Interviewer: The target is an EfeO-type cupredoxin-like domain-containing protein from Gammaproteobacteria.

Target sequence: MLRTKVSSLSFALGLPLATCSFALWAEESYTIILKNHLFTPAQVEVPANRKVKLIIENQDPQVEEFDSFDLNREKVLFPNRKSVIYIGPLAPGEYSFFGEFSPNTAQGIVIVKDPNNAS

Starting minibinder: PIEEDIRDLIEDTIEAILDFFEYSPAAYRAVMAGSFDDEEVKEFMALLRYRIEKRLRRILEKALAQ

The predicted pose of the binder on its target:
């Protein structure tokens, strides 16, 4: 009488953690931190052809200004505050922005992706 | 067109002023009392002048490039 080995277990991948991430992305808001005269992240990927909410938190002790000719937006960034900037709808492409008072270090790009590549 | 760009400038400027008074109620009270000696008020006024001039230049350059 031959014995049979236990069948291989097709294990479920770690799905539970991914579901929380989806809920956060449904709002289409993106957070950028200004600290030490740097925007983090310096590259922000957003979907094309819809309005998007940028939230910028200035963690530096000085006033700064988000400035972008490509986006046609300016927003004063007061210390220790979150500032909201709405952008778009934008066609796919790259849209630069910078900190008016630290333009050599506080730089960033909004990368607008083709709709078939939006997460 | 240039009209929408000017409207956006006005709206951004009004928003910046309201945000400043929310950020610094002391600056608001100083301005309401007719005092512009406050260092924060002077710095903010300089910021507003600078950004209005800069944005108007960009709007005109965009319009002339067409």
């Amino acid at each position: 009488m031959l014995r049979t080995k236990v069948s291989s277990l097709s294990f479920a991948l770690g799905l539970p953690l991914a579901t929380c991430s989806f809920a956060l992305w449904a709002e289409e808001s993106y957070t950028i931190i200004l600290k030490n005269h740097l925007f983090t992240p310096a590259q922000v990927e957003v979907p094309a052809n819809r309005k998007v909410k940028l939230i910028i938190e200035n963690q530096d002790p000085q006033v700064e200004e988000f400035d972008s000719f490509d986006l046609n937006r300016e927003k004063v960034l007061f210390p220790n505050r979150k500032s909201v900037i709405y952008i778009g709808p934008l066609a796919p492409g790259e849209y630069s922005f910078f900190g008016e008072f630290s333009p050599n270090t506080a730089q960033g790009i909004v990368i607008v992706k083709d709709p078939n590549n939006a997460s | 067109p240039i009209e929408e760009d000017i409207r956006d400038l006005i709206e951004d400027t009004i928003e910046a002023i309201l945000d400043f008074f929310e950020y610094s109620p002391a600056a608001y009270r100083a301005v309401m009392a007719g005092s512009f000696d406050d260092e924060e008020v002077k710095e903010f006024m300089a910021l507003l002048r600078y950004r209005i001039e800069k944005r108007l230049r960009r709007i005109l350059e965009k319009a002339l490039a067409q």

Designer: All structures and binding outcomes here are computed predictions, not experimental measurements.

Interviewer: What happens when the binder takes D8E and E15F in helix 1, with R55V in helix 3?

Designer: The calculation strongly disfavors this variant. Originally, the binder's Asp8 and Arg55 hydrogen-bond to the target's Asn72, Arg55 also rests against target Glu74, and binder Glu15 forms a salt bridge with target Lys75. Afterwards no reliable binding arrangement emerges. Losing polar contacts may matter, but no single substitution can be blamed.

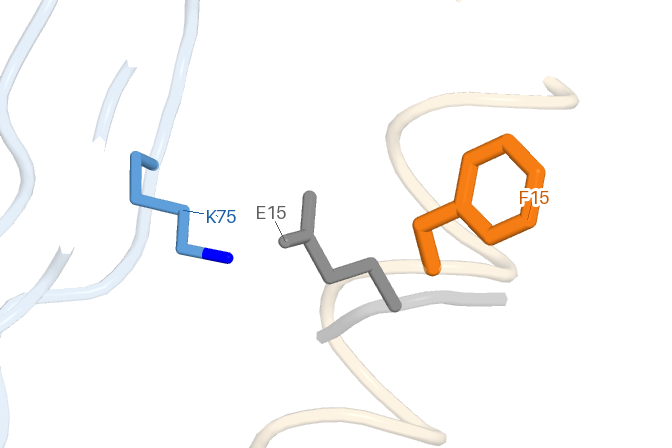
E15F beside target Lys75, with the old side chain gray, the new one orange and target residues blue. These views use one predicted model apiece and draw its polar contacts as dashes; the description keeps to bonds found in a majority of the models.

Interviewer: What about Y23E, in helix 1?

Designer: It is predicted to be very damaging. The binder's Tyr23 lies against the target's Phe78, Pro79 and Arg81, whereas the glutamate variant cannot be placed with confidence. A charged carboxylate is probably a poor replacement for a broad ring on that surface.

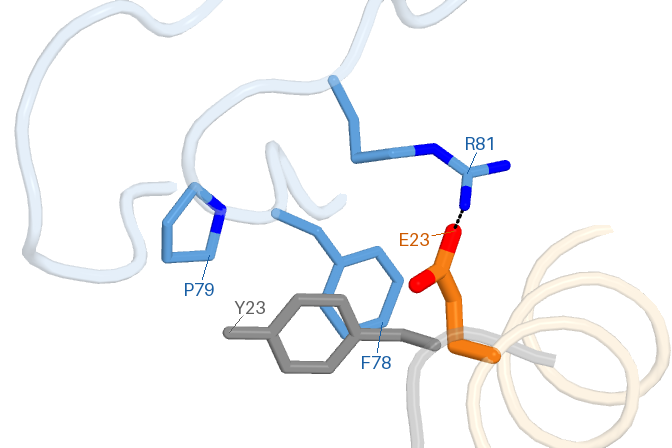
Y23E with target Phe78, Pro79 and Arg81.

Interviewer: And Y50K, in helix 3?

Designer: That is disfavored, so the starting design remains the current lead. The binder's Tyr50 both hydrogen-bonds to and leans on the target's Glu100. Lysine could in principle pair with that acid, yet the docking becomes uncertain, suggesting that opposite charge cannot replace the ring's fit.

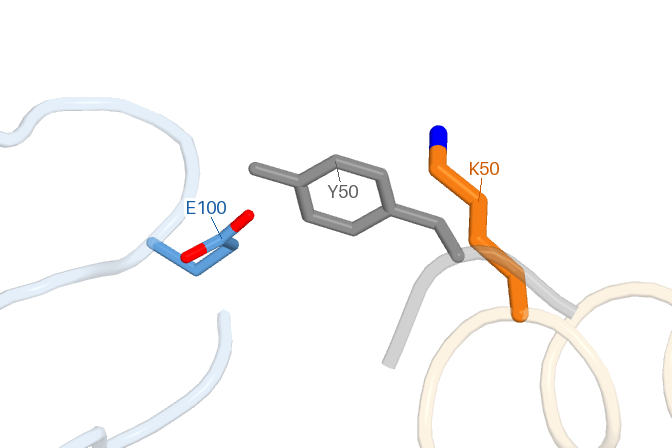
Y50K with target Glu100.

Interviewer: How does A16L fare in helix 1?

Designer: It is predicted to be advantageous and becomes the current lead. The binder's Ala16 only grazes the target's Val76, while leucine reaches both Val76 and Phe78, plausibly filling a hydrophobic gap.

Elsewhere, binder Glu22 gains packing and a salt bridge with target Arg81, and binder Tyr50 meets target Phe101. The binder's Asp8 and Asp12 lose their links to the target's Asn72 and Arg73, and binder Glu15 keeps only its salt bridge to target Lys75.

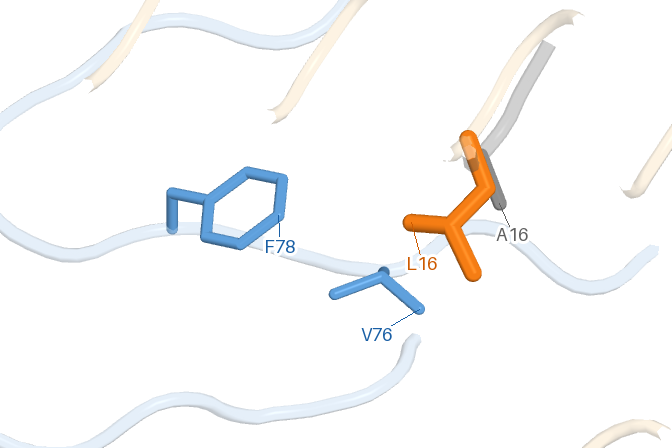
A16L with target Val76 and Phe78.

Interviewer: Suppose that lead takes E22Y in helix 1, plus Y50K and R55F.

Designer: The combination is heavily disfavored. It removes the binder's salt bridges from Glu22 to target Arg81 and from Arg55 to target Glu74, along with the tyrosine that touches target Glu100 and Phe101. No dependable complex is modelled. Y50K is unfavorable alone in the starting design, but its share here is unknown.

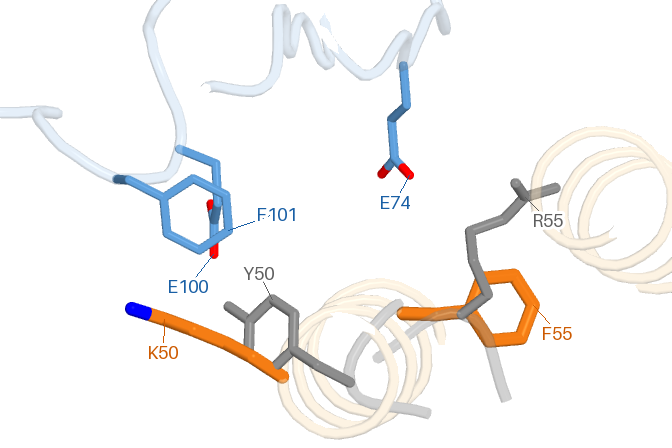
Y50K and R55F with target Glu74, Glu100 and Phe101.

Interviewer: What does E43A do in helix 3?

Designer: It is predicted to be tolerated, with essentially no change, and is not carried forward. Neither glutamate nor alanine makes a lasting contact with the target, which probably explains the indifference.

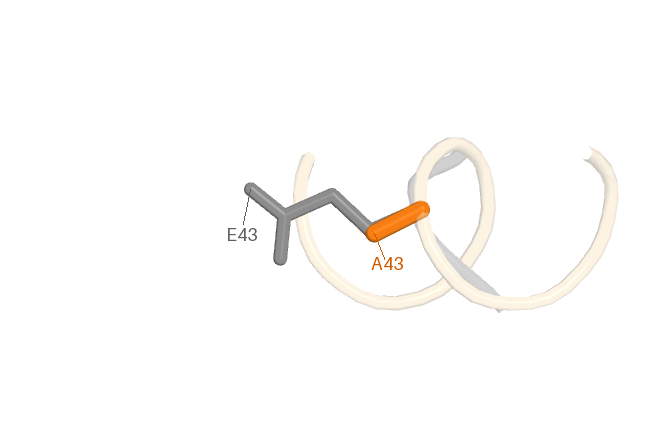
E43A, with no target residue near enough to draw.

Interviewer: How about Y50H?

Designer: The calculation disfavors it. Like tyrosine, histidine hydrogen-bonds to the target's Glu100 and touches Phe101, so the local contacts do not explain the decline. Farther away, binder Glu22 loses target Arg81 and binder Phe44 loses target Phe78, which may reflect a shift in how the helices sit.

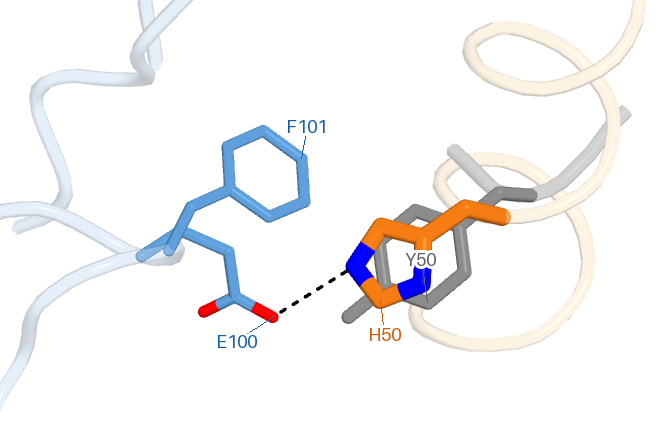
Y50H with target Glu100 and Phe101.

Interviewer: And L47F, also in helix 3?

Designer: The predicted damage is large. Both leucine and phenylalanine contact the target's Val76 and Phe101, but the binder's Phe44 now parts from target Phe78, and its Tyr50 from target Phe101. The bulkier ring may keep its own contacts at its neighbors' expense.

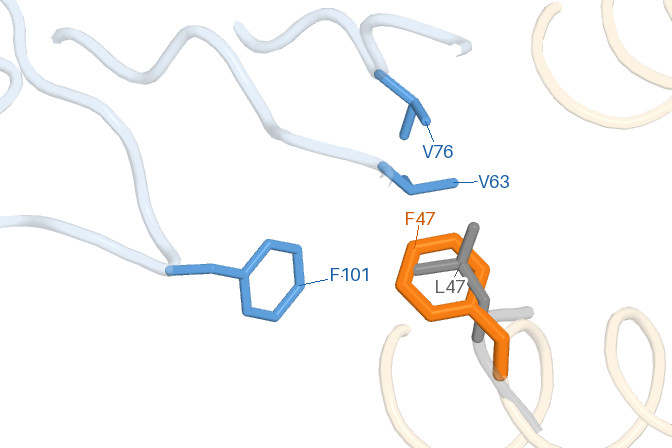
L47F with target Val63, Val76 and Phe101.

Interviewer: What comes of F20R, in helix 1?

Designer: This variant is strongly disfavored. The binder's Phe20 sits against the target's Phe78, and with arginine the binder finds no convincing placement. The likely cost is putting a charge, which prefers water, where two hydrophobic rings meet.

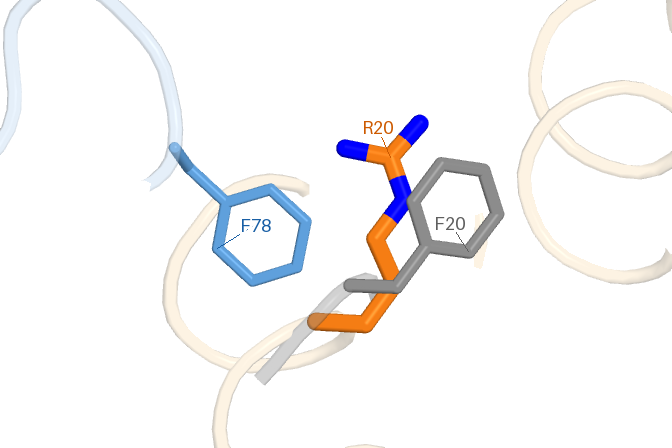
F20R with target Phe78.

Interviewer: Take E15N in helix 1 together with F44I and R55N in helix 3.

Designer: Together they are predicted to be severely damaging. In the current lead, Glu15 and Arg55 pair with the target's Lys75 and Glu74, while binder Phe44 touches target Phe78. The variant gives up both charges and the ring, and its position on the target is uncertain. The individual effects cannot be separated.

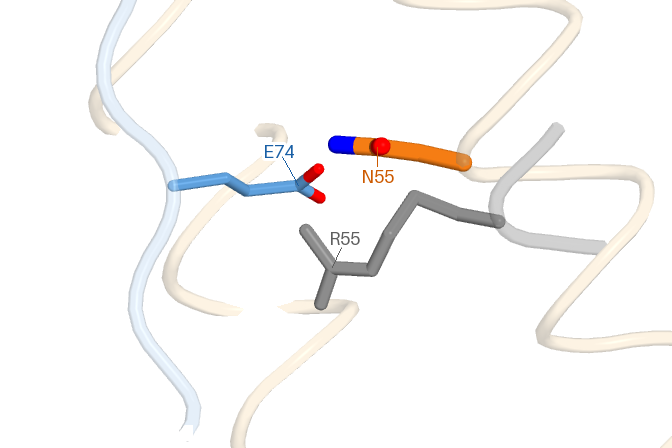
R55N with target Glu74, the variant overlaid on the earlier design's pose.

Interviewer: What about E11D and E22D in helix 1, with R51D in helix 3?

Designer: The calculation favors this variant, and all three substitutions enter the current lead. Binder position 11 has no stable target contact either way. The binder's Asp22 keeps the salt bridge to target Arg81 without the packing, and its Lys54 gains packing against target Glu100.

The binder's Arg51 gives up a salt bridge to target Glu65, a hydrogen bond to the backbone of target Glu74 and contact with target Val76. The aspartate replacing it sits near both acids, where repulsion is expected. These contacts do not readily explain the gain.

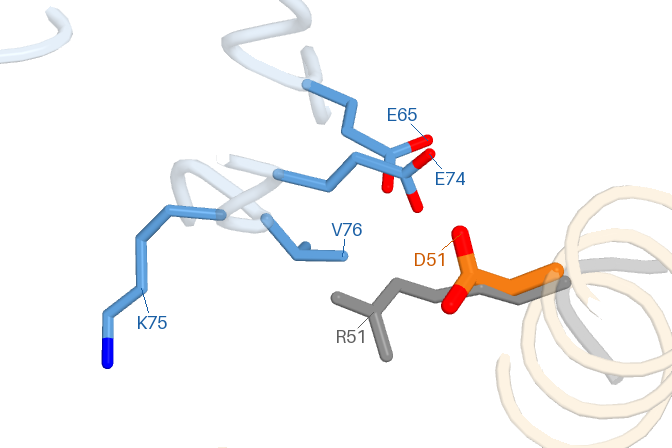
R51D with target Glu65, Glu74, Lys75 and Val76.

Interviewer: From there, how do D19Q and D22E in helix 1 fare alongside D51E?

Designer: They are sharply disfavored. The binder's Asp19 pairs with target Lys75 and rests on target Phe78, whereas glutamine scarcely reaches either. Binder Glu22 fails to hold target Arg81, and binder Glu51 touches target Val76 but lies near the target's acidic Glu65 and Glu100.

The binder's Phe20 and Leu47 gain hydrophobic contacts, but its Leu16, Lys54 and Arg58 lose links to target Phe78, Asp67 and Phe69, respectively. Poorer charge pairing may contribute, although Glu22 is compatible with an earlier lead.

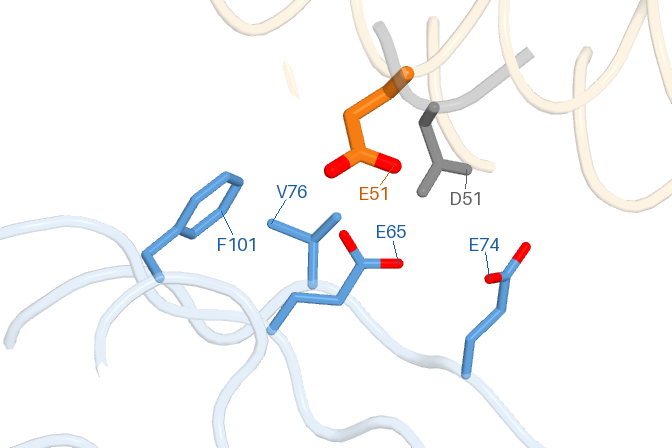
D51E with target Glu65, Glu74, Val76 and Phe101.

Interviewer: What is the prediction for E15P, Y23N and L47K?

Designer: That set is predicted to be highly damaging. The binder loses the glutamate facing target Lys75, the ring on target Phe78, Pro79 and Arg81, and the leucine against target Val76 and Phe101. No trustworthy arrangement remains. Proline may distort the helix, and lysine brings charge to a hydrophobic patch, but any of the three could contribute.

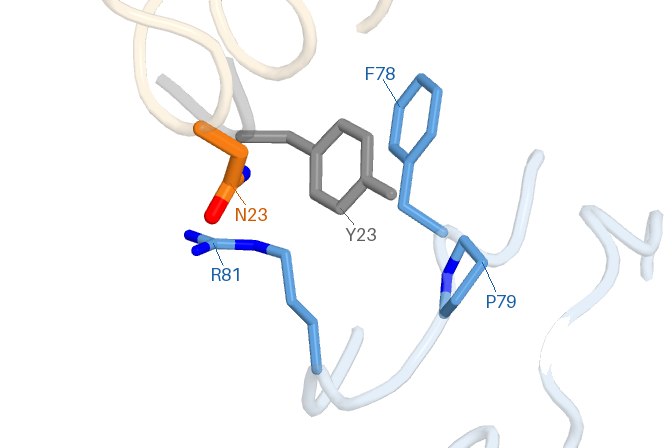
Y23N with target Phe78, Pro79 and Arg81, the variant overlaid on the earlier design's pose.

Interviewer: And Y23I, combined with L47F and K54N in helix 3?

Designer: The calculation disfavors them by a wide margin. In the current lead, Lys54 forms salt bridges with the target's Glu65, Asp67, Glu74 and Glu100, which neutral asparagine cannot do. The variant also removes the binder's Tyr23 ring and repeats the unfavorable L47F, so its uncertain docking has several possible causes.

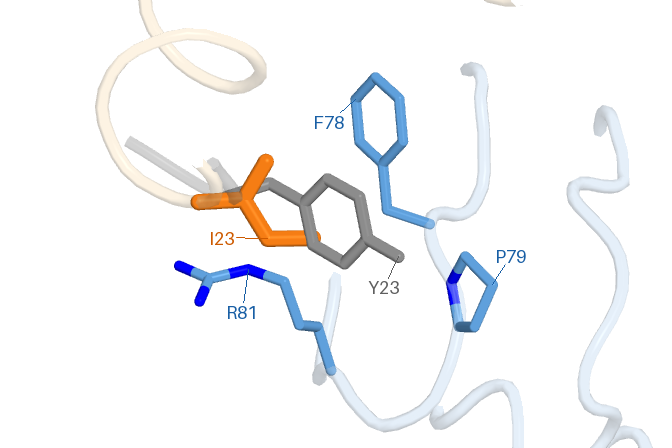
Y23I with target Phe78, Pro79 and Arg81, the variant overlaid on the earlier design's pose.

Interviewer: How does Y23F compare with the current lead?

Designer: It is predicted to be tolerated and about equivalent, so tyrosine stays. Phenylalanine covers the same target residues, Phe78, Pro79 and Arg81. Given the result for Y23E, this suggests that the aromatic ring matters and the hydroxyl is dispensable.

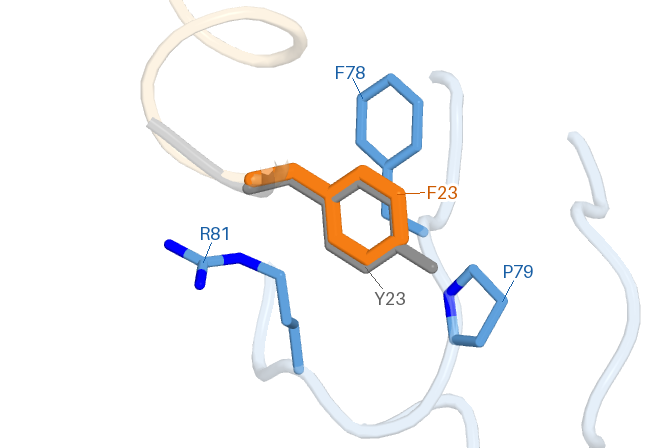
Y23F with target Phe78, Pro79 and Arg81.

Interviewer: What happens with D51V?

Designer: Valine is predicted to be advantageous and joins the current lead. It replaces a negative charge near the target's Glu65 and Glu74 with a neutral side chain that just brushes target Glu65 and Val76. Relief of repulsion is a likelier explanation than added packing. The gain comes even though binder Arg55 loses its salt bridge to target Glu74.

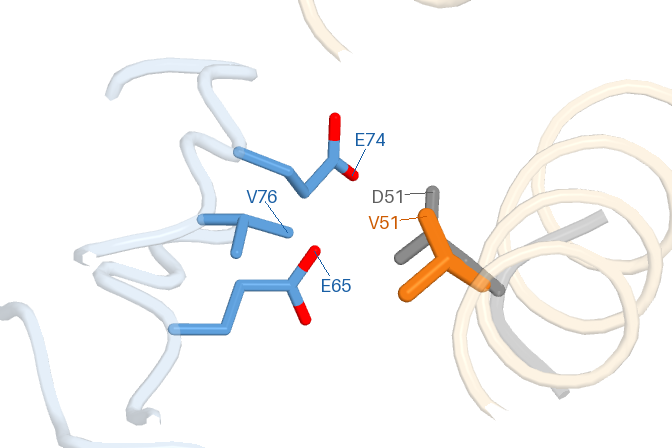
D51V with target Glu65, Glu74 and Val76.

Interviewer: Which design is best overall?

Designer: The one carrying E11D, A16L, E22D and R51V relative to the start. The calculation strongly favors it over the starting design, and its interface is predicted with confidence.

Final sequence: PIEEDIRDLIDDTIELILDFFDYSPAAYRAVMAGSFDDEEVKEFMALLRYVIEKRLRRILEKALAQ

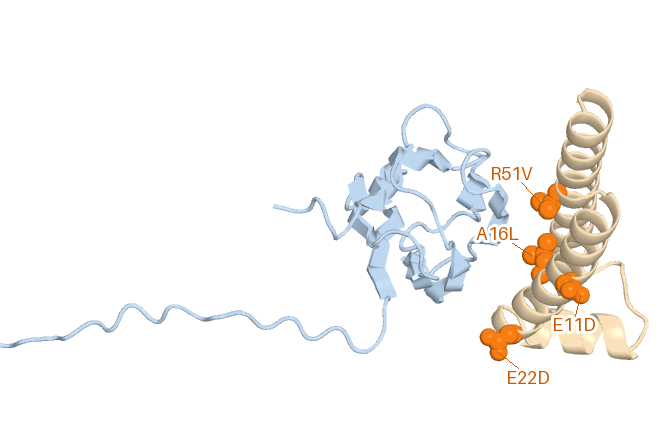
The whole final complex, with the target pale blue, the binder pale orange and side chains that differ from the start as orange spheres.

Interviewer: What does this target want from a binder?

Designer: The predictions favor a hydrophobic center. The binder's Leu16, Phe20 and Phe44 gather around target Phe78, joined by tyrosine or phenylalanine at position 23. Beside target Phe101, binder position 47 prefers leucine to phenylalanine, and position 50 prefers tyrosine, which also hydrogen-bonds to target Glu100, to histidine or lysine.

Around that center, the favored design matches charges. The binder's Glu15 and Asp19 face target Lys75, and its Asp22 faces target Arg81. Its Lys54 and Arg58 engage the target's acidic patch of Glu65, Asp67, Glu74 and Glu100, with binder Arg55 alongside. These roles rest on modelled contacts and, in some cases, combined substitutions, so they are less certain. Binder position 51 needs no salt bridge, and neutral valine is favored there over aspartate.

The predictions argue against charge in place of the rings at binder positions 20 and 23, extra bulk at 47, and removing several polar contacts at once.